Target, a response regulator transcription factor from unclassified Chloroflexota: MAMALDVAIPVVDPYGSVFRLLRSVELPFSLFRVEDTSEIAADAPFAILSSYGKADAAAVEELAGRVPTVVYAVQVRANEPAPLMRAMAYVSDRMPVGLIRDVIVSALSRASV

Starting antibody Fv, with each chain numbered sequentially: VH: QVQLQESGPGLVKPSETLSLTCTVSGFSISKSKVHWVRQAPGKGLEWLGVIRSNGKTKYNTPFTSRLTISVDTSKNQFSLKLSSVTAADTAVYYCAREYNFALAHWGQGTLVTVSS VL: EIVLTQSPDFQSVTPKEKVTITCRASQSADGGLHWYQQKPDQSPKLLIKHVSISASGIPSRFSGSGSGTDFTLTINSLEAEDAATYYCQQSPSGSWTFGQGTKLEIK

Folding the sequences together gives this model.
């Protein structure tokens, strides 16, 4: 638990499947789900954004432009991932759980500096 | 250091408009959400609505036709107006500041009685 | 809308005892479940946010746990000043909703 936060990290996830998957990753911080990026305040310390493909590119660009963001791509359900544009990192549902965890934890550490 | 203080008339006649002000300090209004919550005497807490940093509001469904929440950033004030009040609107009204999607700071509350 | 049902409605408790209060949501709260304390004639005070994160300045005897639809507030060693009404609350999806409250009295 090198990162004991006094806040929970929002997961933008309209369908809930990414949120449920991320709970199994055993991240060293609490998560909660929101339905869309409009629920993320400008002072949020970090966000995880689900992406189901190219249609989400505008949301990725908007959120990552104002909040430190990791994109979680759901490649099982999409033919094309959203482009990684302003985001700090990109993970996907095809990566091993340990790598997903390490990438997200690393990104949060960098955002905290 | 975060402070919120509700104010307004304690007595409102039926069918009139209840009008309250929440004066705030110790946080940036433009980066915060402020909620209104009420509590009828002896009852539980009831969420009324929220105003977001961009001025957008969201109201609890039963109140959408009667409730207006607004902000005046130059005065550090949030306002609530509830039209067409009845005795059922008698309550302590709170304003509260959201932090990390929870109501972290509350005003002291102000009692509004709706009576003929 | 998520309906929150607390249990019990009321509990009379002795100091130093462990107290648990439950909150059941009508559908998954997805980590957006919080607890407030309200003493007589006072404003509510945030105790626990996001299931298990203590708010600033909250004594360590208060803890939260749970997932899905079932959540618990625990007071590990009750003190006299803990006599209050406790509310669970769900946000931010949809409407913000409160449980009906659980009143704790000393004795």

All structures and outcomes below are computed predictions, and none was measured experimentally.

## Mutant 1

Replacing heavy Lys33 with Asn, in CDR-H1, gave a large predicted gain. The starting design could not be placed reliably on the target, so the lysine's contacts were unknown. Asn33 hydrogen-bonded to the backbone of target Glu39 and rested against target Ala41, suggesting that a short, neutral polar side chain suited this junction of helix and loop. The replacement was carried forward.

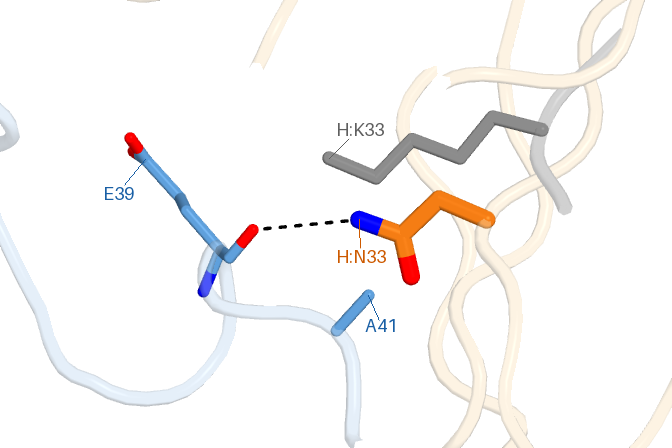
Heavy Lys33 to Asn beside target Glu39 and Ala41, with the old side chain gray, the new one orange and target residues blue. Only one of the repeated predictions is pictured each time, with dashes for its possible hydrogen bonds; only those that persist from model to model count as bonds in the text.

## Mutant 2

Heavy Ser53 to Trp and heavy Asn54 to Thr, both in CDR-H2, together ranked worse than the best design so far. Ser53 had hydrogen-bonded to the backbone of target Ala42; tryptophan bonded to that of Ile40 and lay against target Ala41, Ala42 and Arg66. Heavy position 54 lost its faint contact with target Ser38. Heavy Asn33 and Arg52 also lost packing, possibly because the bulky indole shifted them. Neither replacement was kept.

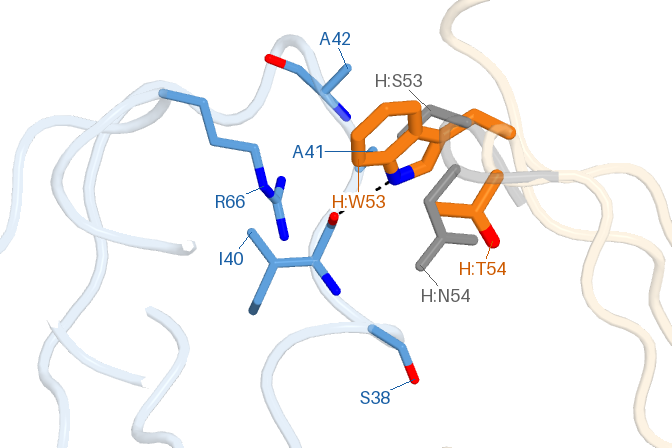
Heavy Ser53 to Trp and Asn54 to Thr, with target Ser38, Ile40, Ala41, Ala42 and Arg66.

## Mutant 3

With heavy Lys31 to Asn and heavy Asn100 to Phe, the antibody was predicted to bind far more weakly. Heavy position 31 kept its main-chain hydrogen bonds to target Ala42 and Asp43. In CDR-H3, Asn100 had touched target Val7 and hydrogen-bonded to the backbone of Ala8. Phenylalanine, whose ring cannot form that bond, lay instead against target Pro10, Ala44 and Pro45. Light Lys49 also lost its bond to the backbone of target Asp6.

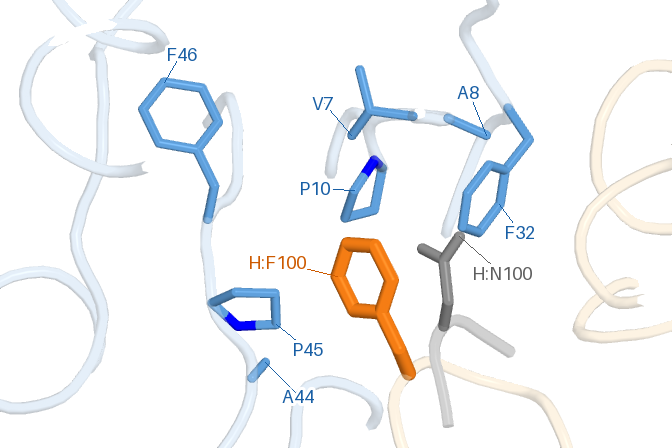
Heavy Asn100 to Phe, with target Val7, Ala8, Pro10, Ala44 and Pro45.

## Mutant 4

Heavy Ser32 to Lys combined with heavy Arg52 to Tyr was expected to give a stronger binder. Lys32 turned a hydrogen bond to target Asp43 into a salt bridge with packing, although heavy Lys31 and Arg97 lost their bonds to that aspartate. Tyr52 lay against target Glu39, as arginine had, and added a hydrogen bond to it. The two contributions could not be separated, and both replacements were carried forward.

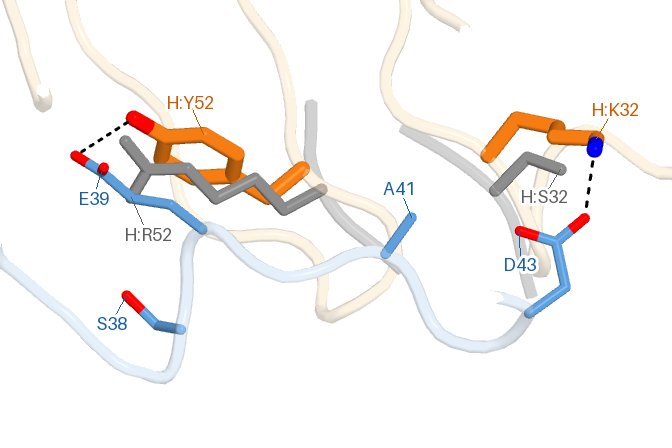
Heavy Arg52 to Tyr and Ser32 to Lys, with target Ser38, Glu39, Ala41 and Asp43.

## Mutant 5

Pairing heavy Asn100 to Phe with light Asp30 to Glu produced a large predicted loss. Phenylalanine again gave up the bond to target Ala8. Light Asp30 had packed against target Phe19 and Arg33, holding the latter through a salt bridge and a main-chain hydrogen bond, whereas glutamate only grazed target Arg23 and Phe32. Since the charge was unchanged, side-chain length probably mattered for these contacts.

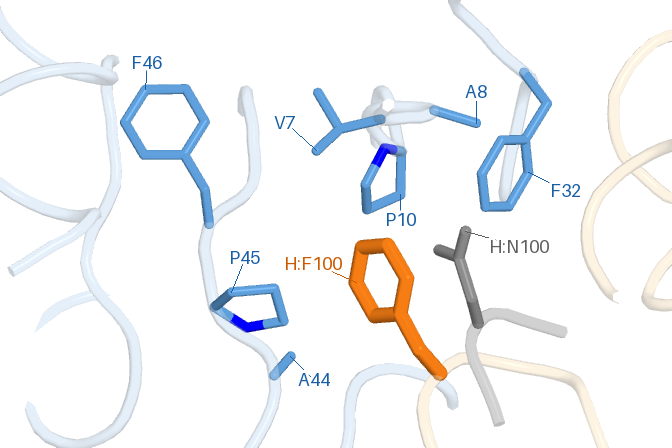
Heavy Asn100 to Phe among target Val7, Ala8, Pro10, Ala44 and Pro45.

## Mutant 6

Heavy Asn54 to Ser and light Ile53 to Met left predicted binding essentially unchanged. Serine, like asparagine, only brushed target Ser38, and methionine covered target Asp6, Val7 and Ala8 as isoleucine had, consistent with either hydrophobic side chain fitting there. New contacts elsewhere, including a salt bridge from heavy Lys56 to target Asp36, brought no evident benefit. The pair was not retained.

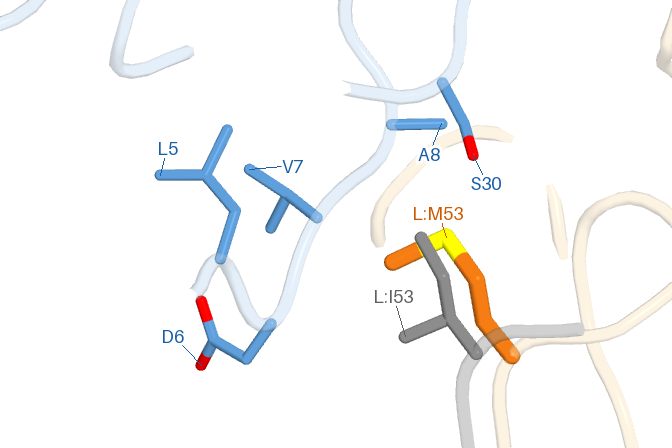
Light Ile53 to Met, with target Asp6, Val7 and Ala8.

## Mutant 7

The mutant carrying heavy Asn100 to Phe and light Gly94 to Lys ranked far worse. Neither residue at light position 94 made a lasting contact. Phenylalanine preserved the packing against target Val7 this time but still lacked the bond to Ala8, and heavy Tyr52 and light Asp30 each lost a hydrogen bond. Similar losses with three different partners implicated heavy Phe100, although it was never tested alone.

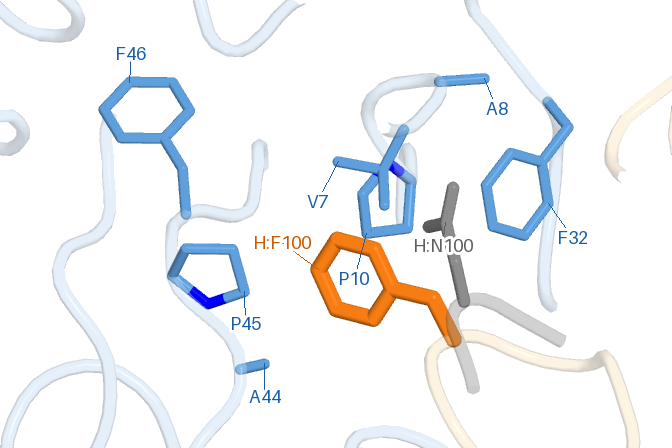
Heavy Asn100 to Phe near target Val7, Ala8, Pro10, Ala44 and Pro45.

## Mutant 8

Heavy Lys56 to Leu with heavy Phe101 to Met was expected neither to help nor to hurt. Heavy position 56 remained at the edge of target Ser38. Phe101 had spanned target Phe32, Val34, Glu39 and Ile40, while methionine reached only the first two. New contacts between heavy Tyr99 and target Asp43 may have offset this and other losses. The best design so far was unchanged.

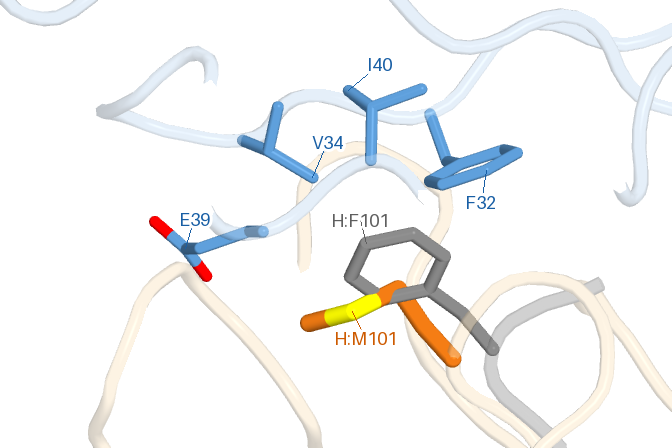
Heavy Phe101 to Met, with target Phe32, Val34, Glu39 and Ile40.

## Mutant 9

Returning heavy Tyr52 to Arg while changing light Gly32 to Asp led to a predicted loss. Arginine still lay against target Glu39 but hydrogen-bonded to Ser38 instead. Light Asp32 pressed against target Phe32, which glycine had scarcely reached, and heavy Tyr99 and Asn100 lost contact with target Val7. Either removing the tyrosine or placing a carboxylate against a nonpolar ring could have been responsible.

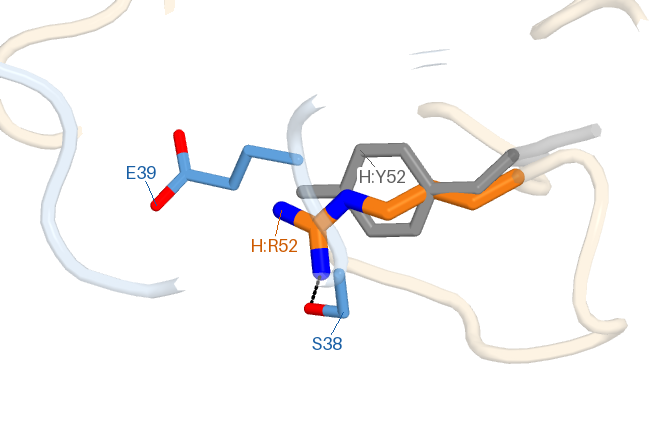
Heavy Tyr52 to Arg, with target Ser38 and Glu39.

## Mutant 10

Heavy Ser53 to Asp plus heavy Asn100 to Asp was expected to make a much weaker binder. Asp53 kept the bond to the backbone of target Ala42, but heavy Asn33 and Tyr52 lost their hydrogen bonds to target Glu39. Asp100 retained only a marginal contact with target Ala8. Aspartate resembles asparagine in size but lacks its hydrogen-bond donor, which may explain why that backbone bond disappeared.

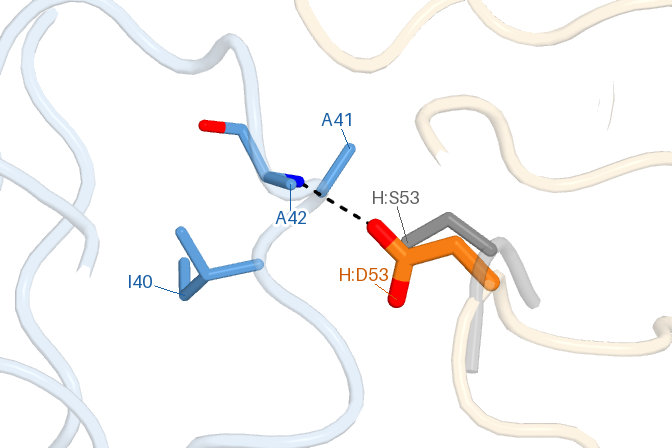
Heavy Ser53 to Asp, with target Ile40, Ala41 and Ala42.

## Mutant 11

Heavy Ser30 to Thr and heavy Tyr52 to Leu were together expected to hurt. Threonine, like serine, hardly reached target Ala42. Leucine packed against target Ser38 and Glu39 without a hydrogen bond, while heavy Asn33 and light Asp30 lost some packing. An aliphatic side chain thus seemed a poor substitute for tyrosine's polar aromatic one.

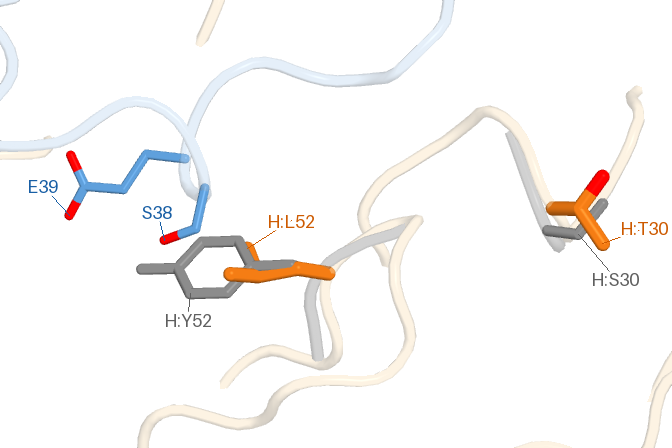
Heavy Tyr52 to Leu and Ser30 to Thr, with target Ser38 and Glu39.

## Mutant 12

With heavy Ser53 to Met and light Pro92 to Asn, the design ranked about level with the best so far. Methionine exchanged serine's backbone bond for packing against target Ala41, Ala42 and Arg66, and light position 92 stayed peripheral. Heavy Tyr52 lost its hydrogen bond to target Glu39, while heavy Arg97 regained its salt bridge to target Asp43. Both hydrogen bonds therefore appeared dispensable when other contacts formed. Neither replacement was adopted.

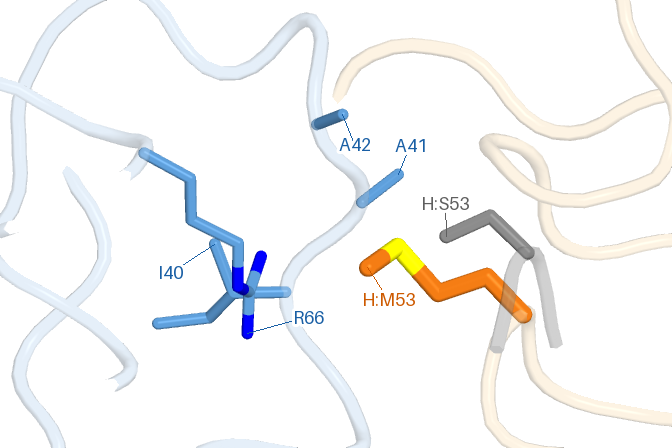
Heavy Ser53 to Met, with target Ile40, Ala41, Ala42 and Arg66.

## Mutant 13

Reverting heavy Lys32 to Ser and changing light Gly31 to Phe gave a design predicted to bind more tightly. A hydrogen bond replaced lysine's salt bridge to target Asp43, which also recovered its main-chain bond with heavy Lys31 and its salt bridge with heavy Arg97. The smaller serine may have made room for this network. Light Phe31 only skimmed target Phe32, much as glycine had, but a contribution from it could not be excluded. Both replacements were carried forward.

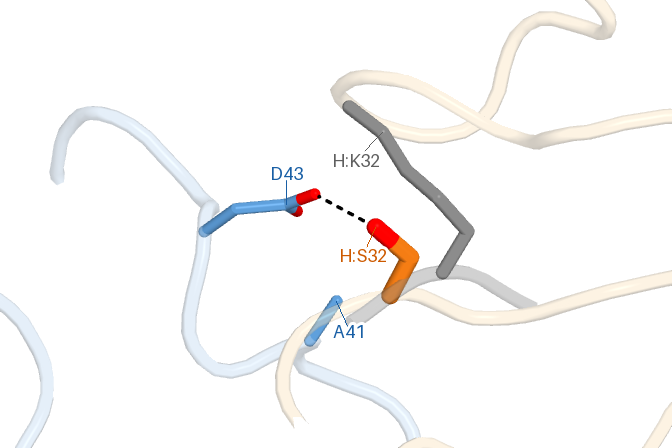
Heavy Lys32 to Ser, with target Ala41 and Asp43.

## Mutant 14

Heavy Ser32 to Asn with heavy Asn54 to Tyr brought a large predicted loss. Ser32 had hydrogen-bonded to target Asp43, and Asn54 had rested against target Ser38. Both new side chains were larger, but the mutant yielded no reliable binding geometry, so contacts could not explain the result.

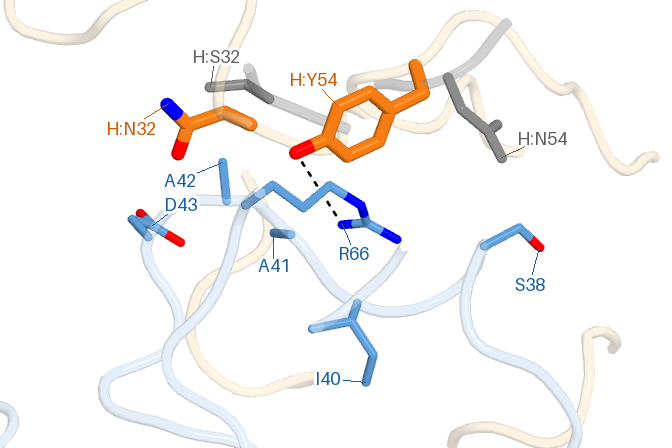
Heavy Asn54 to Tyr and Ser32 to Asn, with target Ser38, Ile40, Ala41, Ala42 and Asp43.

## Mutant 15

Heavy Tyr52 to Lys, made alone, ranked far worse. Lysine formed a salt bridge with target Glu39 but gave up tyrosine's packing against target Ser38 and Glu39, and heavy Asn33 lost its bond to the Glu39 backbone. Complementary charge apparently could not make up for the ring's packing and the neighboring hydrogen bond.

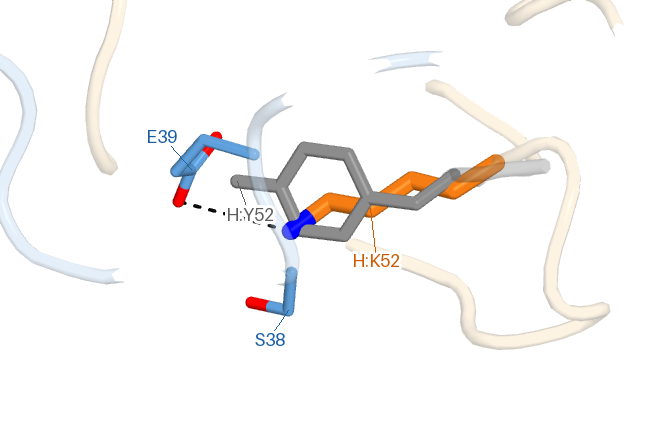
Heavy Tyr52 to Lys, with target Ser38 and Glu39.

## Mutant 16

The mutant with heavy Ser53 to Val and heavy Phe101 to Met was predicted to bind more weakly. Valine lost the bond to target Ala42 and made only glancing contacts, while methionine kept all of phenylalanine's partners except target Pro10. Because heavy Met101 had been tolerated in mutant 8, valine, offering neither a hydrogen bond nor firm packing, was the likelier cause.

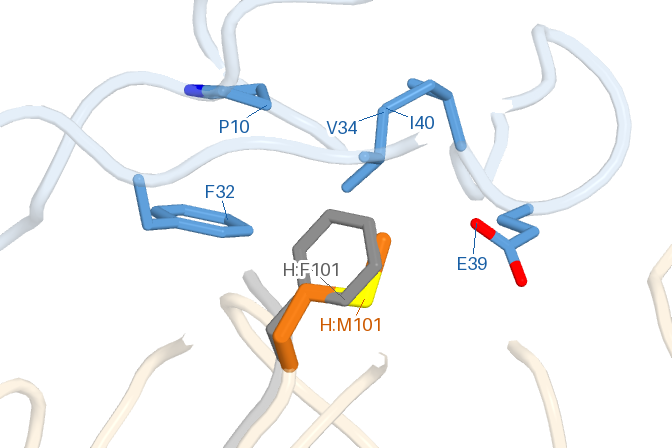
Heavy Phe101 to Met, with target Pro10, Phe32, Val34, Glu39 and Ile40.

## The best design and what the predictions favored

Mutant 13 was the best overall and ranked far better than the start, from which it differed by heavy Lys33 to Asn, heavy Arg52 to Tyr and light Gly31 to Phe.

Its sequence was: VH: QVQLQESGPGLVKPSETLSLTCTVSGFSISKSNVHWVRQAPGKGLEWLGVIYSNGKTKYNTPFTSRLTISVDTSKNQFSLKLSSVTAADTAVYYCAREYNFALAHWGQGTLVTVSS VL: EIVLTQSPDFQSVTPKEKVTITCRASQSADFGLHWYQQKPDQSPKLLIKHVSISASGIPSRFSGSGSGTDFTLTINSLEAEDAATYYCQQSPSGSWTFGQGTKLEIK

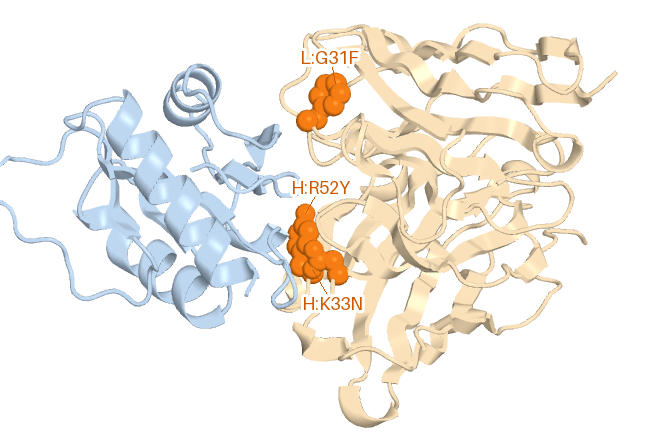
The final complex, with the target pale blue, the binder pale orange and side chains that differ from the start as orange spheres.

Along target Ser38 to Asp43, the predictions favored neutral polar side chains: asparagine at heavy 33, the only gain isolated by a single replacement, tyrosine at heavy 52, and probably serine at heavy 32. Heavy Lys31 bonded through its main chain, while heavy Lys58 and Arg97 supplied salt bridges to target Glu39 and Asp43, respectively. Heavy 53 appeared to accept either serine's hydrogen bond or methionine's flexible packing.

Elsewhere, they favored asparagine at heavy 100 for the backbone of target Ala8, and a short acidic side chain at light 30 for target Arg33. Hydrophobic residues suited heavy 101, over target Phe32 and Val34, and light 53, along target Asp6 to Ala8. Light His50 and Pro92 completed the packing around target Phe32.

The predictions argued most directly against lysine at heavy 33 or 52, despite the nearby acidic target residues. Paired replacements also cautioned, less conclusively, against phenylalanine or aspartate at heavy 100, arginine or leucine at heavy 52, tryptophan, valine or aspartate at heavy 53, glutamate at light 30, and heavy Asn32 combined with Tyr54.